# Mutating a minibinder against a Muribaculaceae metallophosphoesterase

The target is a metallophosphoesterase from Muribaculaceae.

Target sequence: MSITSAAGAADTTTQPPREVRLKIVETSDVHGNFFPYNFITRTPWNGSMARVATFVDSLRSSDGPESVILLDNGDILQGQPTVYYYNFVDTASRHIASEIYDYMSYDAATIGNHDVETGHKVYDRWIEATDVPIMGANVIDTATGLPYRTPNTKIER

Starting binder sequence: SSAEVRFMRFVLRRMGIDVDDDDTDLLALVIQQYMSFEGMSDEEVRAARADVRRFLRRYRARR

Modelled complex:
Amino acid sequence: MSITSAAGAADTTTQPPREVRLKIVETSDVHGNFFPYNFITRTPWNGSMARVATFVDSLRSSDGPESVILLDNGDILQGQPTVYYYNFVDTASRHIASEIYDYMSYDAATIGNHDVETGHKVYDRWIEATDVPIMGANVIDTATGLPYRTPNTKIER
Amino acid sequence: SSAEVRFMRFVLRRMGIDVDDDDTDLLALVIQQYMSFEGMSDEEVRAARADVRRFLRRYRARR
Repeated sequence: MSITSAAGAADTTTQPPREVRLKIVETSDVHGNFFPYNFITRTPWNGSMARVATFVDSLRSSDGPESVILLDNGDILQGQPTVYYYNFVDTASRHIASEIYDYMSYDAATIGNHDVETGHKVYDRWIEATDVPIMGANVIDTATGLPYRTPNTKIER
Repeated sequence: SSAEVRFMRFVLRRMGIDVDDDDTDLLALVIQQYMSFEGMSDEEVRAARADVRRFLRRYRARR
């Protein structure tokens, strides 16, 4: 919080504090459910990322993009064949989960237990394939002895 | 919705499926086929699921 003091004499404006309205949308436990179809049970799926895309687009259109914060709470890498393929078969391409973060303009994400379970080579590629900050408070870099990812990040609006 | 269609087109293209702009109706039909098993016979549902399994095998075989 800014401090007003004798140095505050440099600010001659009397503008009131700016009010900002934010809507926070959080996805969690996606498990590779990108399509409205569960490939394991072979049934339709209502909670897919495709539905999230519609919802977020609606909010961004009505309230403006800067009024929406989109977060993923992790557990995206384990579950559906959509992610299994990029985890273990096509290890050269950018991970699809990372590309989806970029496509949907996610603001931040975190590493869940099921992401860690995919192994270092998988989740390292996922993290490195996007500029979206992916936090991991429980992940320690054995080379440095420090958290592999920052435990927090700042989102400025 | 168009955002849902655009998202699914993005993912399909990333998976190596070429989706032309002219395929908007085809994409919607593919999505409708997999989202709506209501009104389909058991044979039609089984066939649709087999198509999805073939899609996944073809997708995996590219690597």

All structures and binding outcomes here are computed, not measured.

## Variant 1

Should I expect the binder mutations L12G, I31P and F37L to boost binding?

No, expect about the same, so the starting sequence remains the working design. In helix 1, glycine gives up most of L12's contact with target F35. In helix 2, P31 gains target Y85, while L37 has no lasting partner. The binder shifts, and the gains and losses may cancel.

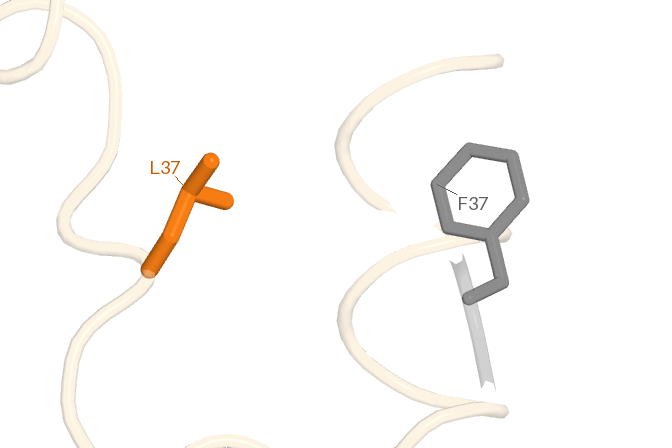
F37L, with the old binder overlaid on the new pose, the old side chain gray and the new orange; target residues, blue in close-ups, are too distant to appear here. Here and below, any dashes link polar atoms that lie close in one sampled model; some don't hold up in repeat predictions, and the text doesn't count them.

## Variant 2

I need a binder at least as good as the working design. Does the E4P, L12I, V52A variant clear that bar?

No, it is predicted to fall short. Binder E4 lay against target A50 and T54, L12 against target F35, and V52 against target Y37 and F39. The variant has no reliable placement, so its contacts are unknown. Proline may disturb the start of helix 1, but any of the mutations could be responsible.

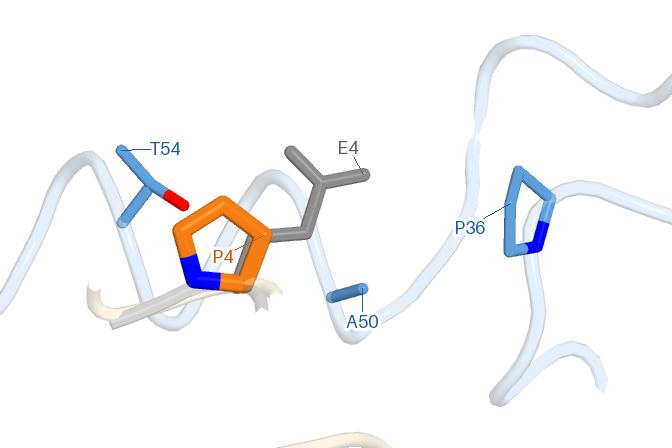
E4P, with target P36, A50 and T54.

## Variant 3

Do V5T, I31V and A48S leave binding intact?

Yes, and they improve predicted binding, making this the working design. None of the three old residues held steady contact. Now binder V31 rests on target F39, S48 grazes target R42, and T5 stays free. The binder shifts, losing two backbone hydrogen bonds but bringing its M15, L26 and V30 onto target I96, Y85 and P81, respectively. Broader hydrophobic coverage plausibly explains the gain.

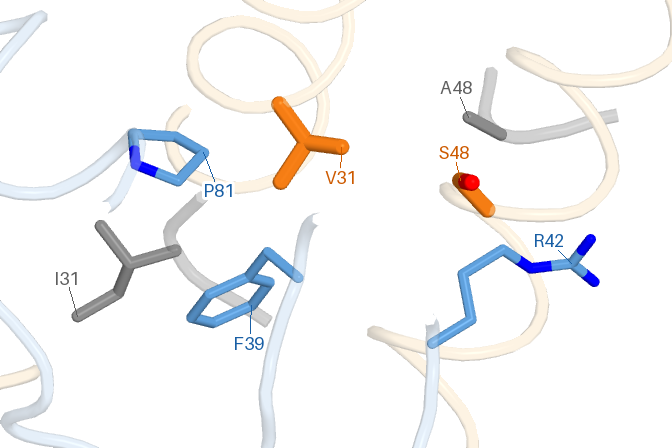
A48S and I31V, with target F39, R42 and P81 and the old binder overlaid on the new pose.

## Variant 4

Should I expect A3L, R14Y and D51N to boost binding?

No, expect a steep decline. Binder Y14 reaches target Y86, I96 and the R94 backbone, but cannot keep arginine's salt bridge to target E99. Neutral N51 likewise loses the bridge to target R42. Binder position 3 moves from target D57 to T54, and binder R6 loses its bridge to D57. The new packing apparently cannot replace these charge pairs.

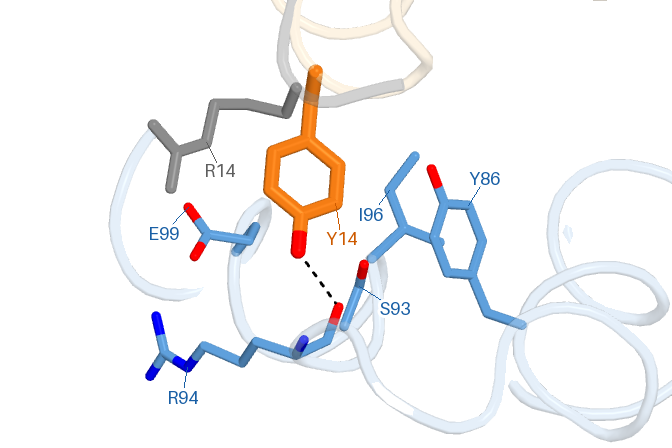
R14Y, with target Y86, S93, R94, I96 and E99.

## Variant 5

Is the M35L, F55L variant at least as good as the working design?

No, its predicted binding is weaker. In helix 3, binder F55 covered target P36 and Y37, whereas leucine reaches only Y37. Binder L35 loses methionine's light contacts with target F39, I40 and R42. A broad aromatic ring at position 55 may suit this target loop better, though that mutation is not tested alone.

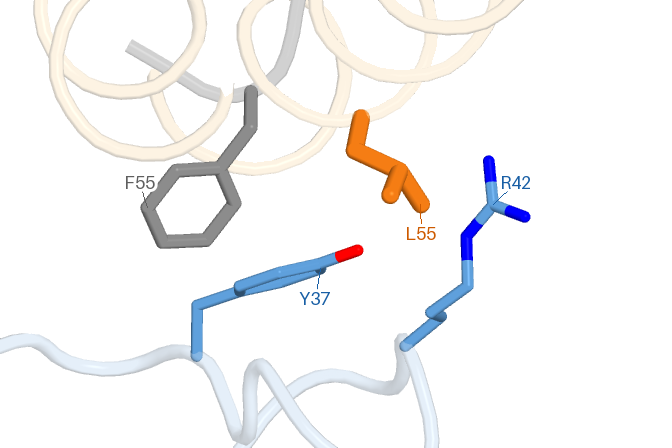
F55L, with target Y37 and R42 and the old binder overlaid on the new pose.

## Variant 6

Do V11L and Y59I leave binding intact?

No, they are predicted to impair it. Binder L11 adds target F34 to valine's partners F35, I96 and I100, while I59 loses a faint contact with target P36. The binder shifts, and its M8, L26 and V30 leave target A50, Y85 and P81. The larger leucine may wedge helix 1 out of position.

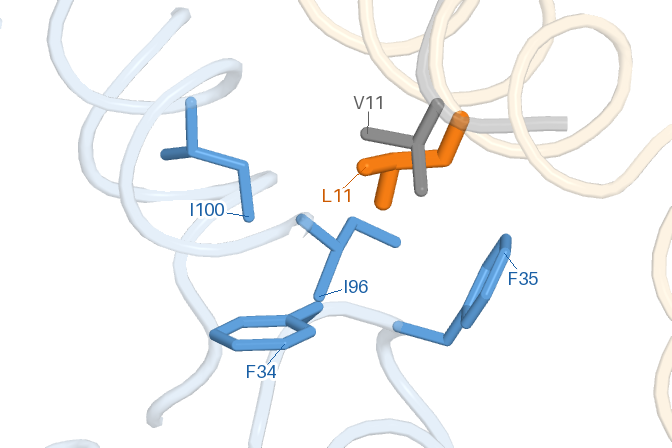
V11L, with target F34, F35, I96 and I100.

## Variant 7

Should I expect R14P and M35L to strengthen binding?

No, expect a decline. Binder P14 loses the salt bridge to target E99 and only brushes target Y86 and I96, while L35 again has no stable partner. Binder M15 also leaves target F35 and I96, suggesting that proline distorts the end of helix 1.

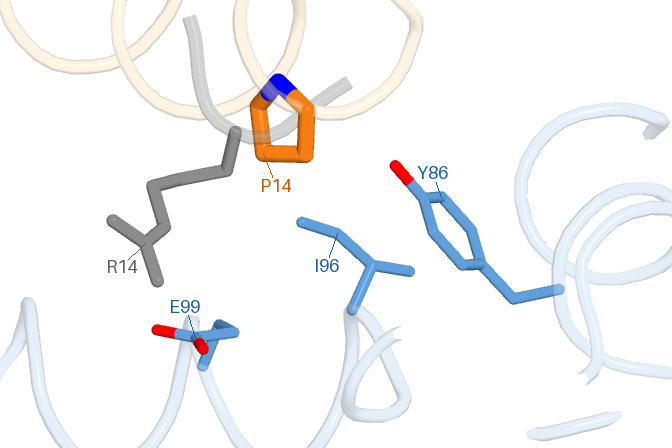
R14P, with target Y86, I96 and E99.

## Variant 8

I need to match the working design or beat it. Does the S1H, F10W, V30F variant manage that?

No, it falls short in the prediction. Binder H1 loses serine's hydrogen bond to target T54. W10 keeps target E99 and Y103 and adds I100, while F30 keeps target Y85 but trades P81 for T82. Binder L26 and L56 lose contacts too, so the extra bulk may spoil the wider fit.

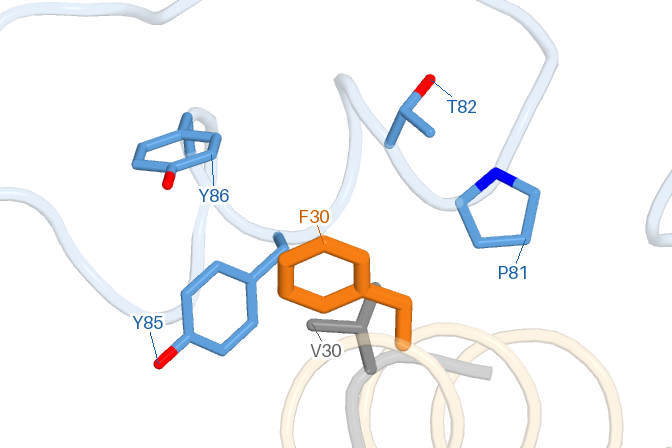
V30F, with target P81, T82, Y85 and Y86.

## Variant 9

Does binding stay intact with A3L, R6P and L26N?

No, modelled binding weakens. Binder positions 3 and 6 both let go of target D57, and P6 offers a backbone hydrogen bond to target Y103 in place of a salt bridge. Polar N26 loses leucine's contact with target Y85. Losing both a charge pair and hydrophobic packing probably contributes.

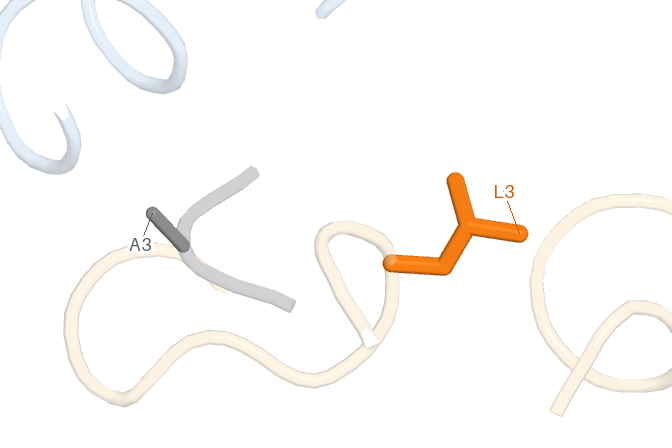
A3L, with the old binder overlaid on the new pose and no target residue near enough to draw.

## Variant 10

Should I expect a boost from E4V, L27Y and D51E?

No, expect a large drop in binding. Binder E4 skimmed target P36, A50 and T54, L27 sat on target F39, and D51 paired with target R42. The variant cannot be placed with confidence, so contacts cannot show which mutation matters.

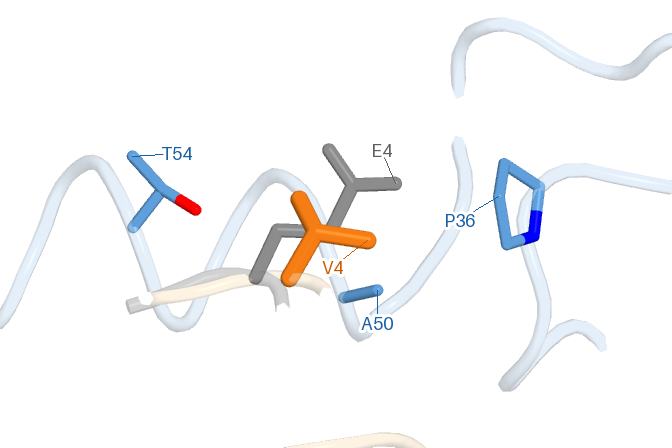
E4V, with target P36, A50 and T54.

## Variant 11

Does the L27F, Y34F, V52L variant clear the bar set by the working design?

No, it is predicted to fall far short. Binder Y34 touched target I40, P81 and Y84 and hydrogen-bonded to the G79 backbone. Phenylalanine, lacking the hydroxyl, loses that bond and lies on target P81 and T82. Binder F27 and L52 both lose target F39, and uncovering that ring may add to the cost.

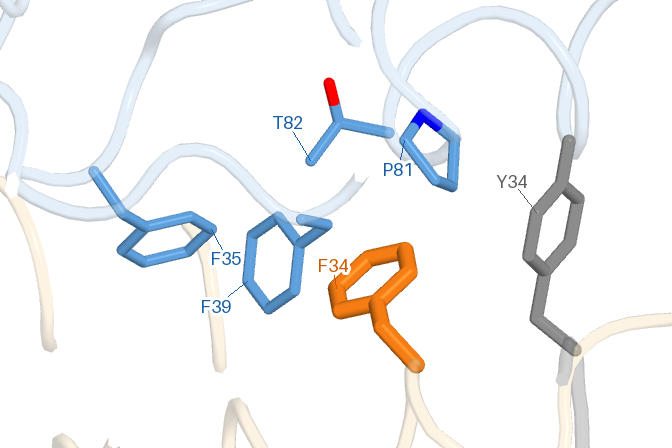
Y34F, with target F35, F39, P81 and T82 and the old binder overlaid on the new pose.

## Variant 12

Do S1D, E4V and F10W leave binding intact?

No, they severely impair predicted binding. Binder S1 and E4 sat by target T54, and F10 against target E99 and Y103, but no trustworthy new pose is available for comparison. All three variants that replace binder E4 share this problem. That hints at a role beyond its light contacts, although E4 never changes alone.

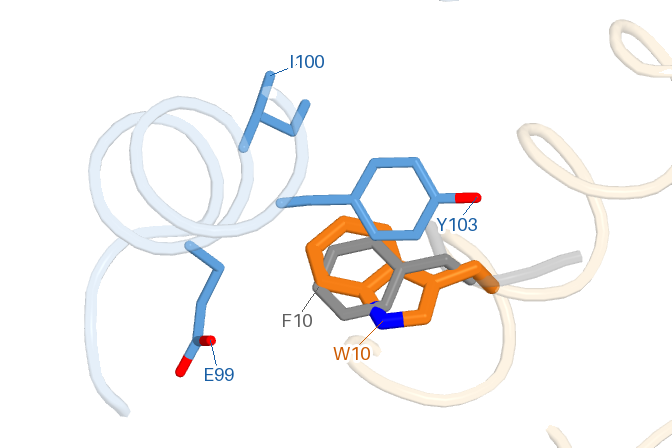
F10W, with target E99, I100 and Y103.

## Variant 13

Should I expect L27Y, Y34H and E38M to boost binding?

Yes, a boost is predicted, and this becomes the working design. All three lie in helix 2. Binder Y27 keeps target F39, adds F35 and hydrogen-bonds to T82, a combination suited to a ring with a polar tip. H34 holds target P81 and Y84 and gains Q80, but gives up G79 and I40. Binder M38 covers target I40, where glutamate had no steady partner. The credit cannot be divided, but L27Y, also present in variant 10, is evidently acceptable in this company.

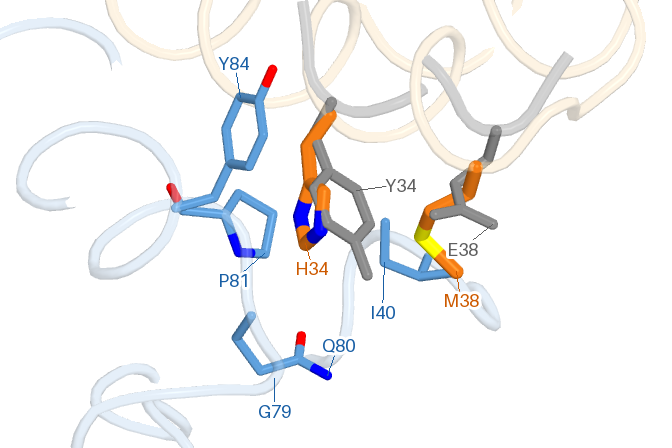
Y34H and E38M, with target I40, G79, Q80, P81 and Y84.

## Variant 14

I need a binder no worse than the new working design. Does the R14L, A47N, V52F variant qualify?

No, its computed binding is far weaker. Binder L14 loses the salt bridge to target E99, while N47, like alanine, only grazes target R42. F52 spreads from target F39 onto F35 and Y37, as binder Y27 loses target F35 and binder V31 loses target P81. The large ring may crowd helix 2, compounding the lost charge.

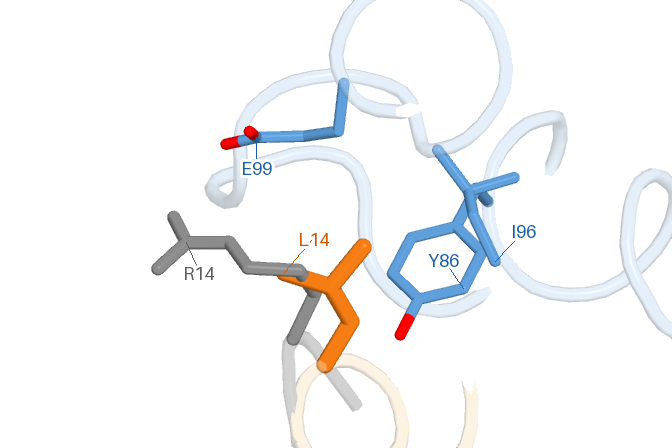
R14L, with target Y86, I96 and E99.

## Variant 15

Do M8V and F37A leave binding intact?

Yes, and predicted binding improves, so both join the working design. Binder V8 keeps target F35 but drops P36 and A50, and A37 touches target Y84 as phenylalanine did. These local contacts do not explain the gain. Smaller side chains may let helix 3 settle closer, since binder D51 now reaches target F39 and binder F55 reaches target F35.

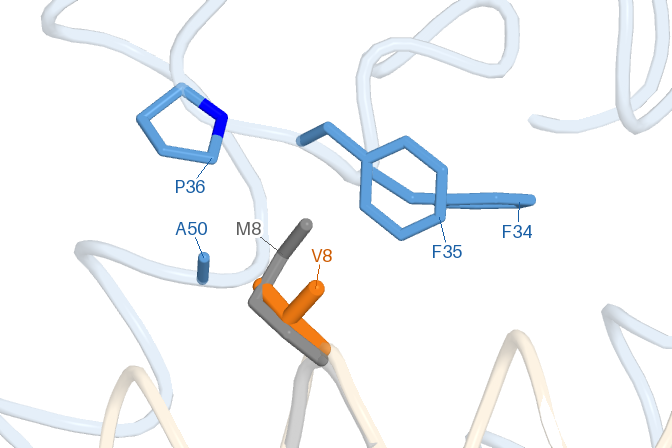
M8V, with target F34, F35, P36 and A50.

## Variant 16

Should I expect tighter binding from R14K, D18A and Q33L?

No, expect it to weaken. Binder K14 preserves the salt bridge to target E99, though the backbone hydrogen bond to target Y86 disappears. L33 only skims target V89, which glutamine lay against, and binder Y27 loses its bond to target T82. Binder position 18, in a loop, has no steady contact either way, so any effect there is probably indirect.

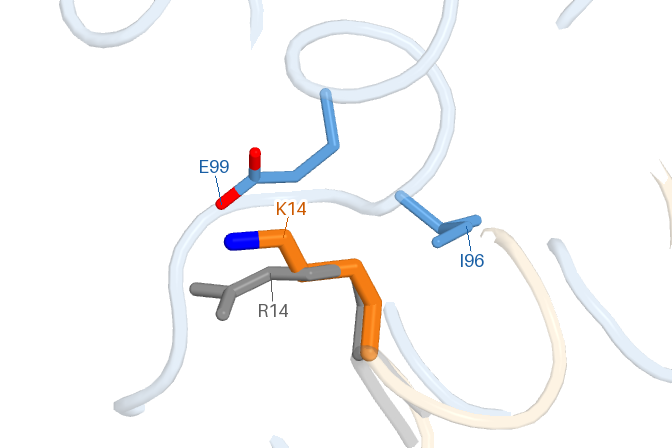
R14K, with target I96 and E99.

## Variant 17

Does the F7Y, L12Y, H34M variant measure up to the working design?

No, it is predicted to miss by a wide margin. Binder F7 fills a largely hydrophobic pocket of target F34, M49, A50, A53, I100, Y103 and M104. Tyrosine hydrogen-bonds to the target F34 backbone but loses I100, and burying its hydroxyl may be costly. Binder Y12 stays on target F35, while M34 exchanges target Q80 and Y84 for F39, T82 and Y85, which could also contribute.

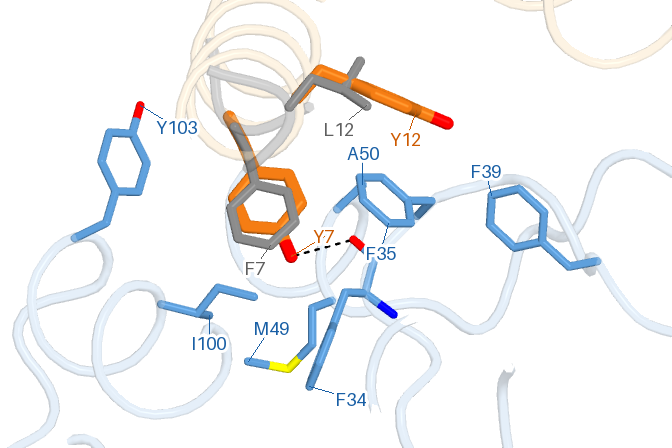
F7Y and L12Y, with target F34, F35, F39, M49, A50, I100 and Y103.

## Variant 18

Do R14K and V30I leave binding intact?

Yes, predicted binding is essentially untouched, and the working design stays as it is. Binder K14 retains arginine's contacts with target Y86, I96 and E99, including the salt bridge. I30 lies on target P81 and Y85 as valine did. This suggests that the decline in variant 16 involves D18A or Q33L rather than lysine alone.

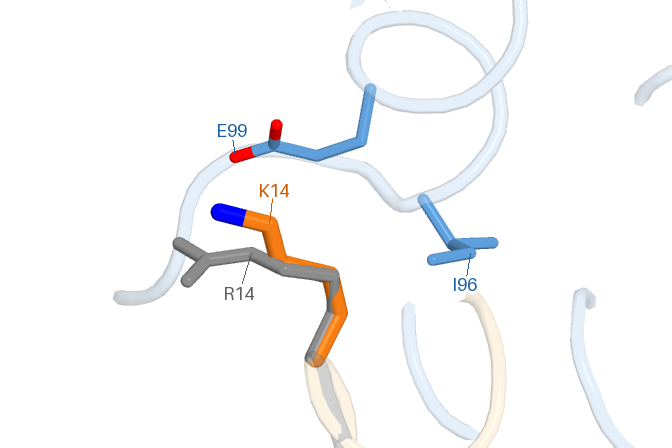
R14K, with target I96 and E99.

## The final design

The best design overall is variant 15, which carries V5T, M8V, L27Y, I31V, Y34H, F37A, E38M and A48S. Its predicted binding is far better than that of the start, and its interface is modelled with confidence.

Final binder sequence: SSAETRFVRFVLRRMGIDVDDDDTDLYALVVQQHMSAMGMSDEEVRASRADVRRFLRRYRARR

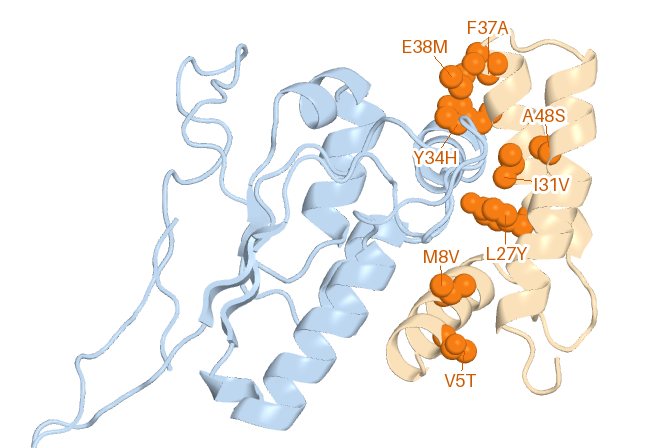
The final complex, with the target pale blue, the binder pale orange and side chains that differ from the start as orange spheres.

## What this target wants from a binder

Because the mutations come in groups, preferences at single positions are inferences. On binder helix 1, the predictions favor phenylalanine at 7 in the hydrophobic pocket, phenylalanine at 10 against target Y103, and compact valines at 8 and 11 beside target F35.

Around this core they favor complementary charges: binder R6 for target D57, arginine or lysine at 14 for target E99, and binder D51 for target R42.

On helix 2, they favor tyrosine at 27 spanning target F35, F39 and T82, valine or isoleucine at 30, and valine at 31 near target P81. Binder Q33, H34, A37 and M38 extend the coverage to target V89, Q80, Y84 and I40. On helix 3, a modest valine at 52 and an aromatic ring at 55 suit the target loop from F35 to F39.

The predictions argue against removing the salt bridges, replacing binder E4, putting proline in helix 1, adding a hydroxyl at 7, enlarging 10, 11 or 52, or placing a ring at 30. They favor side chains that add contact while leaving their neighbors' contacts in place.